# An antibody Fv against ZapA, substitution by substitution

An aspartate on a helix of the bacterial cell division protein ZapA marked this site: the starting antibody curled a heavy-chain loop around it, offering it backbone hydrogen bonds. All structures and binding changes here were computed, not measured.

Target: MSREGVKVVIMDRQFTVACKKNEQDDLLDAAAHLDKQLRVVQAQSKVVGLEHCAIITALNLSNELLQLRRSSQVPGDLNARLQALTARVEKAVSRNQSDETA

Starting Fv: VH: QVQLLESGGKLVKPGGSLRLSCAASGFAFSDYAMIWIRQAPGKGLEWISYIGRFGFRTIYADSLMGRFTISRDNAKNSLYLQMNSLRTEDTAVYYCARDYTGEDDDGIEARYIDHWGQGTLVTVSS VL: DIVMTQSPLSLPVTPGEPASISCRSSQSLVDSNGDSDLEWYLQKPGQSPQLLIYLASKRYSGVPDRFSGSGSGTDFTLKISRVEAEDAGVYYCMQSLQDPHTFGGGTKVEIK

Computed backbone of the complex, before any changes:
């Protein structure tokens, strides 16, 4: 089991990240996603600094992650969760923002 | 039972555009990277495009000269290839294929193309 | 791009006899794990390709054990110990080490 440096390009800057062979494609896919989000924030921001765009993007992604974790706290046992979630969807699922999106 | 079914191949004139689709079923489509491979009549296979499972990373063979765009819609279990500025040398059967990356039964990290569609024929001719 | 060269281009074989197909890459296919990222695919007449071998020598699920792959680095061989009628078709090697992935030109196995 070997790790190797993978070149990742984000906002035209190159970084090297160590990862396993089987993780490389997902890492590169994640890097492409981050690059897209950074460019969206840069295009929408009145501040043009890369550090500012990176911080805003990181905050947005961190918020999305925490919201995703909150919605995945639907009770354990995935089968019972889908059935309970289906039953609870009538009463619990609300795009009122606790949600969900994903 | 994994199934990949390409559609959209037809006769088009040089300079034209065409969009191919690939409908996937029998597996969790969003867990897999996908590729397009083409085969000109009587010729060999050419790996031409790749898209990561989340749809952000894309790769193209240099031979495409930037004329093709791969995309996917994971909600519809569908893969697409937009082909623009078509040339006679783009005449081929186009295959949609599933790109596996993971461990094999022995725990060894592996990557391979384990399922292919039936192909759809694109003919570029005057 | 890594160039993959196959030989022979055509291989007529009597049923029951062995067959051997060669594939050579323009540069080493050894990955960070020390494995060679080389695959073999078979395209039977009128069909889509199917995976036979990955990592140069590992058989994909369901592939008969008469198929074996060997080699590492730049020189690879696919052997069929006793060719059957259903083995007719075009065999392609492909490297998956470097993007874009590239195929060999193919070897057509014909049953005499």
């Amino acid at each position: 089991m070997s790790r190797e440096g993978v070149k990742v390009v984000i906002m035209d800057r190159q970084f090297t990240v160590a990862c396993k062979k089987n993780e490389q494609d997902d890492l590169l896919d994640a890097a492409a996603h981050l690059d897209k989000q950074l460019r969206v924030v840069q295009a929408q921001s009145k501040v043009v600094g890369l550090e500012h765009c990176a911080i805003i993007t990181a905050l947005n992604l961190s918020n999305e992650l925490l919201q995703l974790r909150r919605s995945s706290q639907v009770p354990g046992d995935l089968n019972a969760r889908l059935q309970a979630l289906t039953a609870r969807v009538e009463k619990a699922v609300s795009r009122n923002q606790s949600d969900e999106t994903a | 039972q994994v199934q990949l079914l390409e559609s959209g191949g037809k006769l088009v004139k040089p300079g034209g555009s065409l969009r191919l689709s690939c409908a996937a079923s029998g597996f969790a489509f969003s867990d897999y990277a996908m590729i397009w491979i083409r085969q000109a009549p009587g010729k060999g296979l050419e790996w031409i495009s790749y898209i990561g499972r989340f749809g952000f990373r894309t790769i193209y063979a240099d031979s495409l000269m930037g004329r093709f765009t791969i995309s996917r819609d994971n909600a519809k279990n569908s893969l697409y290839l937009q082909m623009n500025s078509l040339r006679t040398e783009d005449t081929a059967v186009y295959y949609c294929a599933r790109d596996y990356t993971g461990e094999d039964d022995d725990g060894i990290e592996a990557r391979y193309i384990d399922h292919w569609g039936q192909g759809t024929l694109v003919t570029v001719s005057s | 791009d890594i160039v993959m060269t196959q030989s022979p281009l055509s291989l007529p074989v009597t049923p029951g006899e062995p067959a051997s197909i060669s594939c050579r890459s323009s540069q080493s296919l050894v990955d960070s794990n020390g494995d060679s990222d080389l695959e073999w695919y078979l395209q039977k007449p009128g069909q889509s390709p199917q995976l036979l071998i990955y990592l140069a020598s590992k058989r994909y699920s369901g592939v008969p054990d008469r198929f074996s792959g060997s080699g590492s680095g730049t020189d690879f061989t696919l052997k069929i110990s006793r060719v059957e009628a259903e083995d007719a078709g075009v065999y392609y090697c492909m490297q998956s080490l470097q993007d874009p992935h590239t195929f060999g030109g193919g070897t057509k196995v014909e049953i005499k």

Numbering is sequential along each chain, not an antibody scheme. That aspartate was target Asp29, held by heavy-chain Arg53, Phe54, Phe56 and Arg57 in CDR-H2. CDR-H3 met target Lys21, Asn22 and Asp25, while CDR-L1 reached target Ser2, Glu4 and Lys21.

## 1. Heavy-chain E109D

Consider E109D in CDR-H3: relative to the start, predicted affinity neither rose nor fell. The glutamate had rested against target Lys21 and Asn22. The shorter aspartate lost Lys21 but added a hydrogen bond to Asn22, apparently an even trade. The starting design remained the current lead.

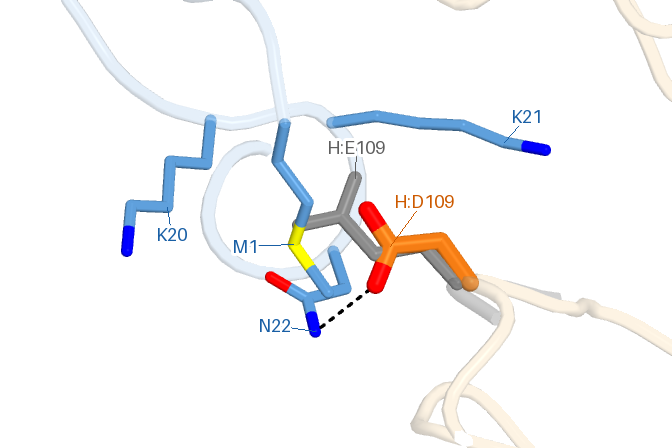
Heavy-chain E109D near target Lys21 and Asn22, with the old side chain gray, the new one orange and target residues blue. These views use one predicted model apiece and draw its polar contacts as dashes; the text follows the consensus of the predictions, so the two can differ.

## 2. Heavy-chain R57N

The model said R57N weakened the interface, and it was dropped. The arginine had formed a salt bridge with target Asp25 and lain across Leu28 and Asp29. The mutant could not be placed reliably, but asparagine may be too small to cover that surface.

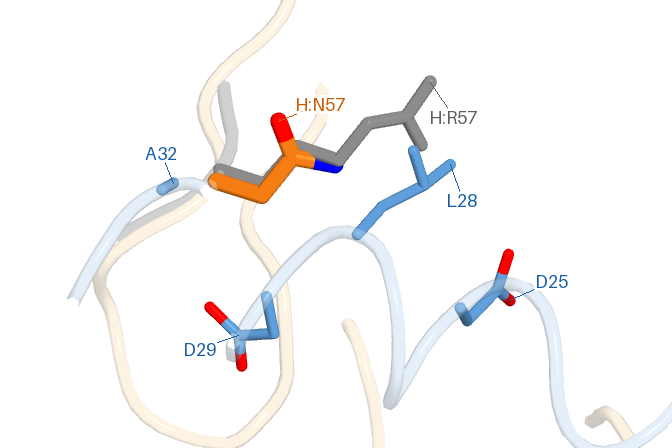
Heavy-chain R57N near target Asp25, Leu28 and Asp29.

## 3. Heavy-chain F54I/G55L

Put simply, F54I/G55L was predicted to make the antibody stick far less tightly. Heavy-chain Phe54 had engaged target Asp29 through packing and a backbone hydrogen bond, while Gly55 only grazed it. The discarded mutant had no dependable pose. Losing a flexible glycine could distort the loop, but neither substitution was tested alone.

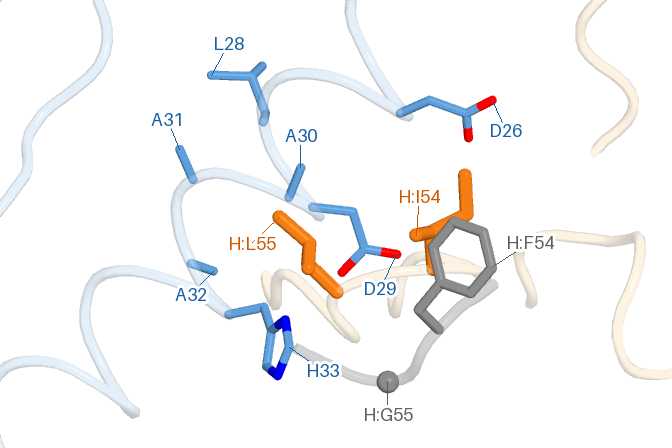
Heavy-chain F54I/G55L laid onto the earlier pose, near target Asp29 and His33.

## 4. Heavy-chain R57D

With R57D, predicted affinity fell far below that of the current lead, which stood. The mutant's placement was uncertain. Charge reversal would replace attraction to target Asp25 with repulsion from both Asp25 and Asp29, plausibly why aspartate fared worse than the similarly sized asparagine.

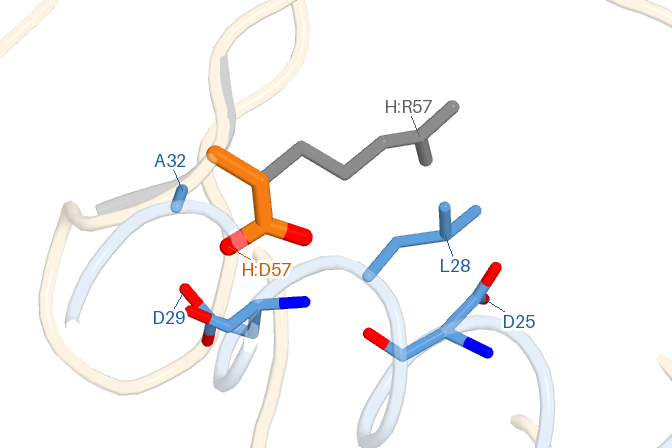
Heavy-chain R57D laid onto the earlier pose, near target Asp25, Leu28 and Asp29.

## 5. Heavy-chain G52D/light-chain S32D

In the model, this pair greatly weakened the interface and was rejected. Heavy-chain Gly52 had skimmed target Asp29, and light-chain Ser32 had hydrogen-bonded to target Ser2 and Glu4. No trustworthy pose emerged. Each substitution put an acid where a target acid had been close by, so either could be responsible.

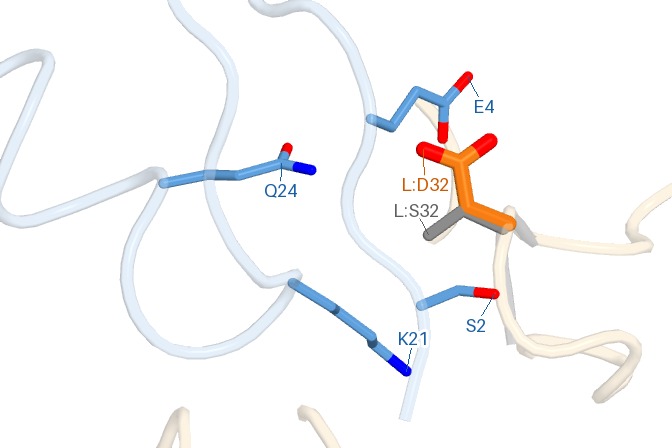
Light-chain S32D laid onto the earlier pose, near target Ser2 and Glu4.

## 6. Heavy-chain R57H

The R57H mutant was expected to stick about as before, and was not adopted. Histidine lost the salt bridge to target Asp25 but kept the packing against Leu28 and Asp29 and the backbone hydrogen bond. Elsewhere, heavy-chain Phe56 gained packing with target Asp29, and light-chain Asp31 lost packing with target Lys21. This suggested that covering the helix mattered more here than positive charge.

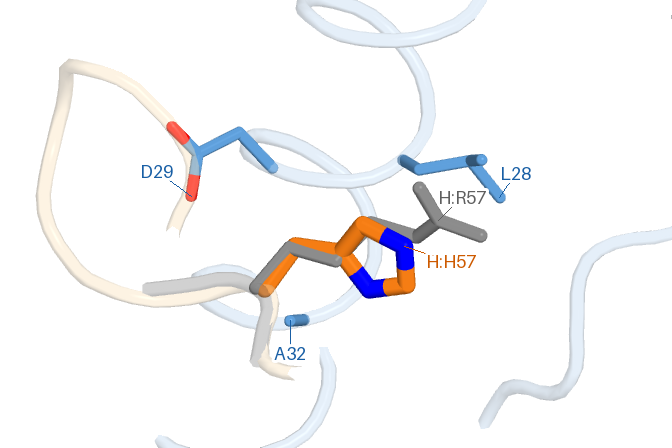
Heavy-chain R57H near target Leu28 and Asp29, with the old binder laid onto the new pose.

## 7. Heavy-chain A33Q

Consider A33Q in CDR-H1: predicted affinity rose, and this mutant became the current lead. Alanine had made no consistent contact, whereas glutamine settled against target Asp25. The longer, polar side chain probably filled unused space without bringing more negative charge to an acidic patch.

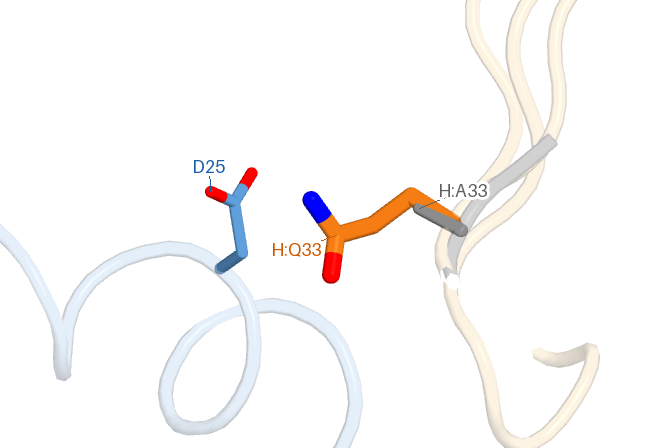
Heavy-chain A33Q near target Asp25, with the old binder laid onto the new pose.

## 8. Heavy-chain F56W

The model said F56W severely weakened the interface, so phenylalanine stayed. Its ring had lain against target Asp29, Ala32, His33 and Lys36. The mutant's binding mode was unresolved, but the larger indole may not fit while the loop's backbone holds target Asp29.

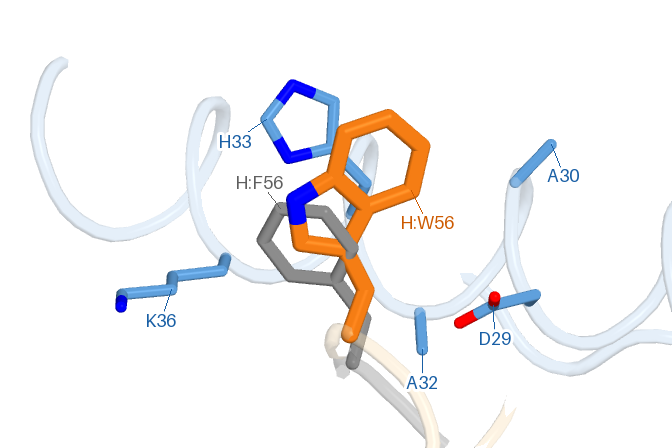
Heavy-chain F56W near target Asp29, Ala32, His33 and Lys36.

## 9. Heavy-chain I108D/light-chain D99K

Put simply, this pair was predicted to make the antibody stick more tightly, and both substitutions joined the current lead. In CDR-L3, light-chain Asp99 had lacked a steady partner, but lysine formed a salt bridge with target Asp25. That target residue also gained a hydrogen bond from heavy-chain Gln33 and regained its bridge to heavy-chain Arg57, while losing a hydrogen bond from heavy-chain Tyr50.

Heavy-chain position 108 made no lasting contact before or after. The lysine offers the more visible explanation, but the gain can only be assigned to the pair.

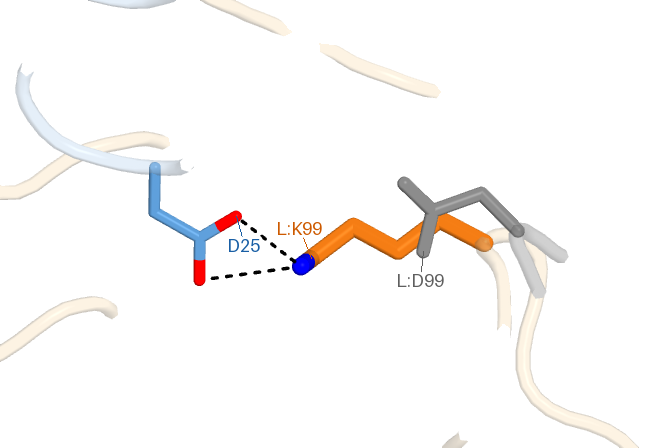
Light-chain D99K near target Asp25.

## 10. Heavy-chain G52F

Relative to the current lead, G52F lowered predicted affinity and was set aside. Where glycine had hardly met target Asp29, phenylalanine pressed against Asp25, Leu28 and Asp29. However, heavy-chain Arg53 lost its backbone hydrogen bond to target Asp29, heavy-chain Arg57 lost its salt bridge, and heavy-chain Asp99 came near the like-charged target Asp25. The added bulk seemingly cost more in polar interactions than it earned in packing.

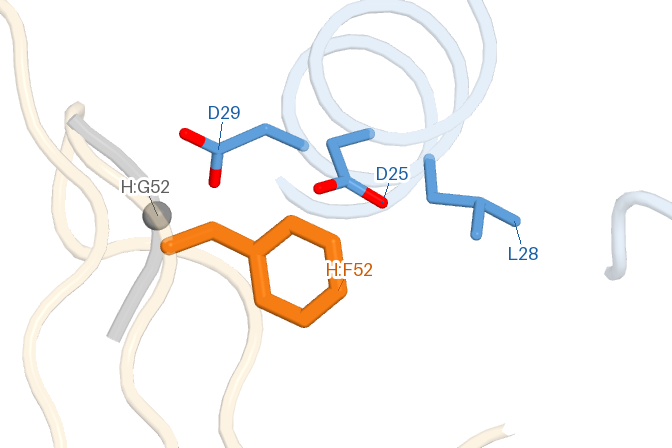
Heavy-chain G52F near target Asp25, Leu28 and Asp29.

## 11. Heavy-chain R57Y

The model said R57Y strengthened the interface, and it was carried forward. Like histidine, tyrosine gave up the salt bridge while keeping the packing against target Leu28 and Asp29 and the backbone hydrogen bond. Target Asp25 switched hydrogen-bond partners from heavy-chain Gln33 to Tyr50 and again lay near heavy-chain Asp99, while heavy-chain Thr101 eased off target Asn22.

These contacts alone did not explain the gain. A broad, rigid ring may cover the helix better than flexible arginine, smaller histidine or the short asparagine and aspartate.

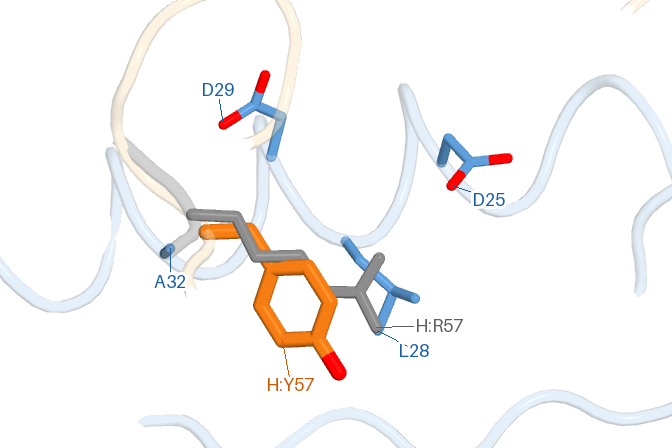
Heavy-chain R57Y near target Asp25, Leu28 and Asp29.

## 12. Heavy-chain F56L/T101I

The F56L/T101I mutant was expected to stick less tightly, and was not kept. Leucine retained target Asp29 and His33 but lost Ala32 and Lys36. Isoleucine packed against target Asn22 and Asp25, which threonine had only brushed. Losing the ring's reach may have outweighed that gain, though the two effects were not separated.

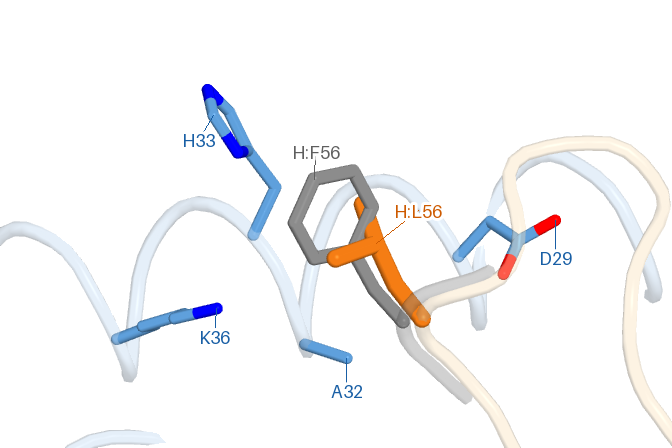
Heavy-chain F56L near target Asp29, Ala32, His33 and Lys36.

## 13. Heavy-chain E103D

Consider E103D in CDR-H3: predicted affinity stayed about level, and the current lead was retained. Glutamate had leaned on target Met1, whereas the shorter aspartate merely grazed target Asn22. That contact with the target's terminus was probably worth little.

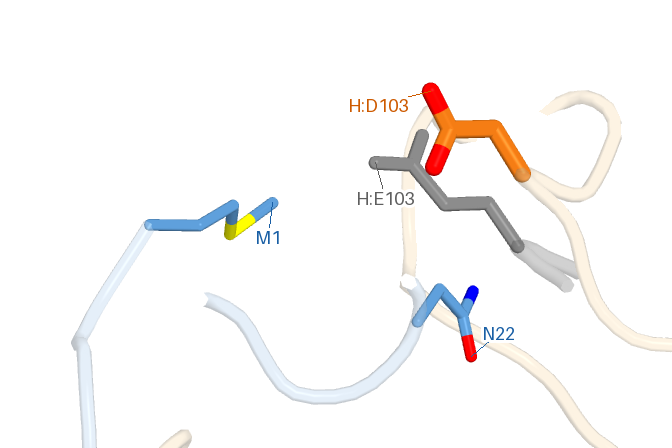
Heavy-chain E103D near target Met1 and Asn22.

## 14. Heavy-chain E109R/light-chain N33S

In the model, this pair sharply weakened the interface and was discarded. Arginine kept the glutamate's contact with target Lys21 and Asn22, but lost Met1 and brought positive charge near Lys20. The light-chain serine lost asparagine's hydrogen bond to the backbone of target Ser2.

Although CDR-H2 gained some packing, heavy-chain Gly102 lost its hydrogen bond to target Asn22, and heavy-chain Glu103 left target Met1. Repulsion and lost hydrogen bonds could both have contributed, so neither substitution can be singled out.

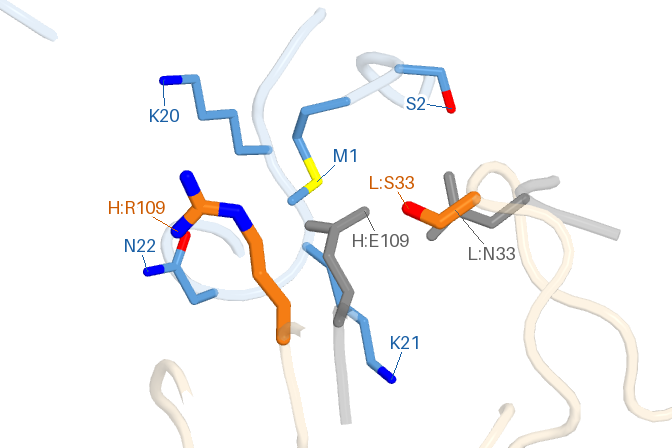
Heavy-chain E109R/light-chain N33S near target Ser2, Lys20, Lys21 and Asn22.

## 15. Heavy-chain F56Y

Put simply, F56Y was predicted to leave the antibody sticking much as before, and phenylalanine was kept. Tyrosine preserved the backbone hydrogen bond and the packing against target Asp29, Ala32, His33 and Lys36. Its hydroxyl found no evident partner, suggesting that the shared six-membered ring did the work.

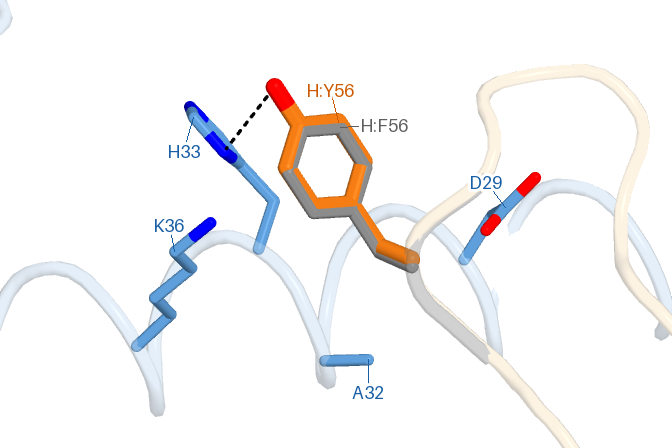
Heavy-chain F56Y near target Asp29, Ala32, His33 and Lys36.

## What ZapA wants from a binder

The best design combined heavy-chain A33Q/R57Y/I108D with light-chain D99K. It was predicted to bind far better than the start, with a confidently modelled interface.

Final Fv: VH: QVQLLESGGKLVKPGGSLRLSCAASGFAFSDYQMIWIRQAPGKGLEWISYIGRFGFYTIYADSLMGRFTISRDNAKNSLYLQMNSLRTEDTAVYYCARDYTGEDDDGDEARYIDHWGQGTLVTVSS VL: DIVMTQSPLSLPVTPGEPASISCRSSQSLVDSNGDSDLEWYLQKPGQSPQLLIYLASKRYSGVPDRFSGSGSGTDFTLKISRVEAEDAGVYYCMQSLQKPHTFGGGTKVEIK

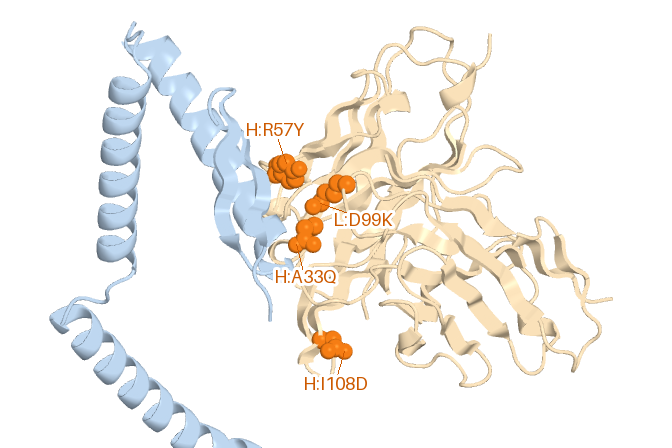
The final complex, with the target pale blue, the binder pale orange and side chains that differ from the start as orange spheres.

The predictions favored a CDR-H2 whose backbone cradled target Asp29, with rings lying along the helix: tyrosine at heavy-chain 57, and phenylalanine or tyrosine at 56. They argued against asparagine or aspartate at heavy-chain 57, tryptophan at 56 and bulk at 52. Heavy-chain Phe54 and Gly55 seem best preserved, although they were only changed together.

Around target Asp25, the predictions favored polar and positive partners: heavy-chain Gln33, Tyr50 and Arg111, plus light-chain Lys99, tested only alongside heavy-chain Asp108. Heavy-chain Arg53 likewise paired with target Asp26. At target Lys21 the preference reversed, with light-chain Asp31 and Asp37 forming salt bridges and either acid serving at heavy-chain 109.

Mutants that added acids near target Glu4 and Asp29, or arginine near target Lys20, were predicted to bind much worse, though some of that evidence came from paired substitutions. Overall, the predictions favored matching charge patch by patch and adding contact only where the backbone's hold on target Asp29 survived.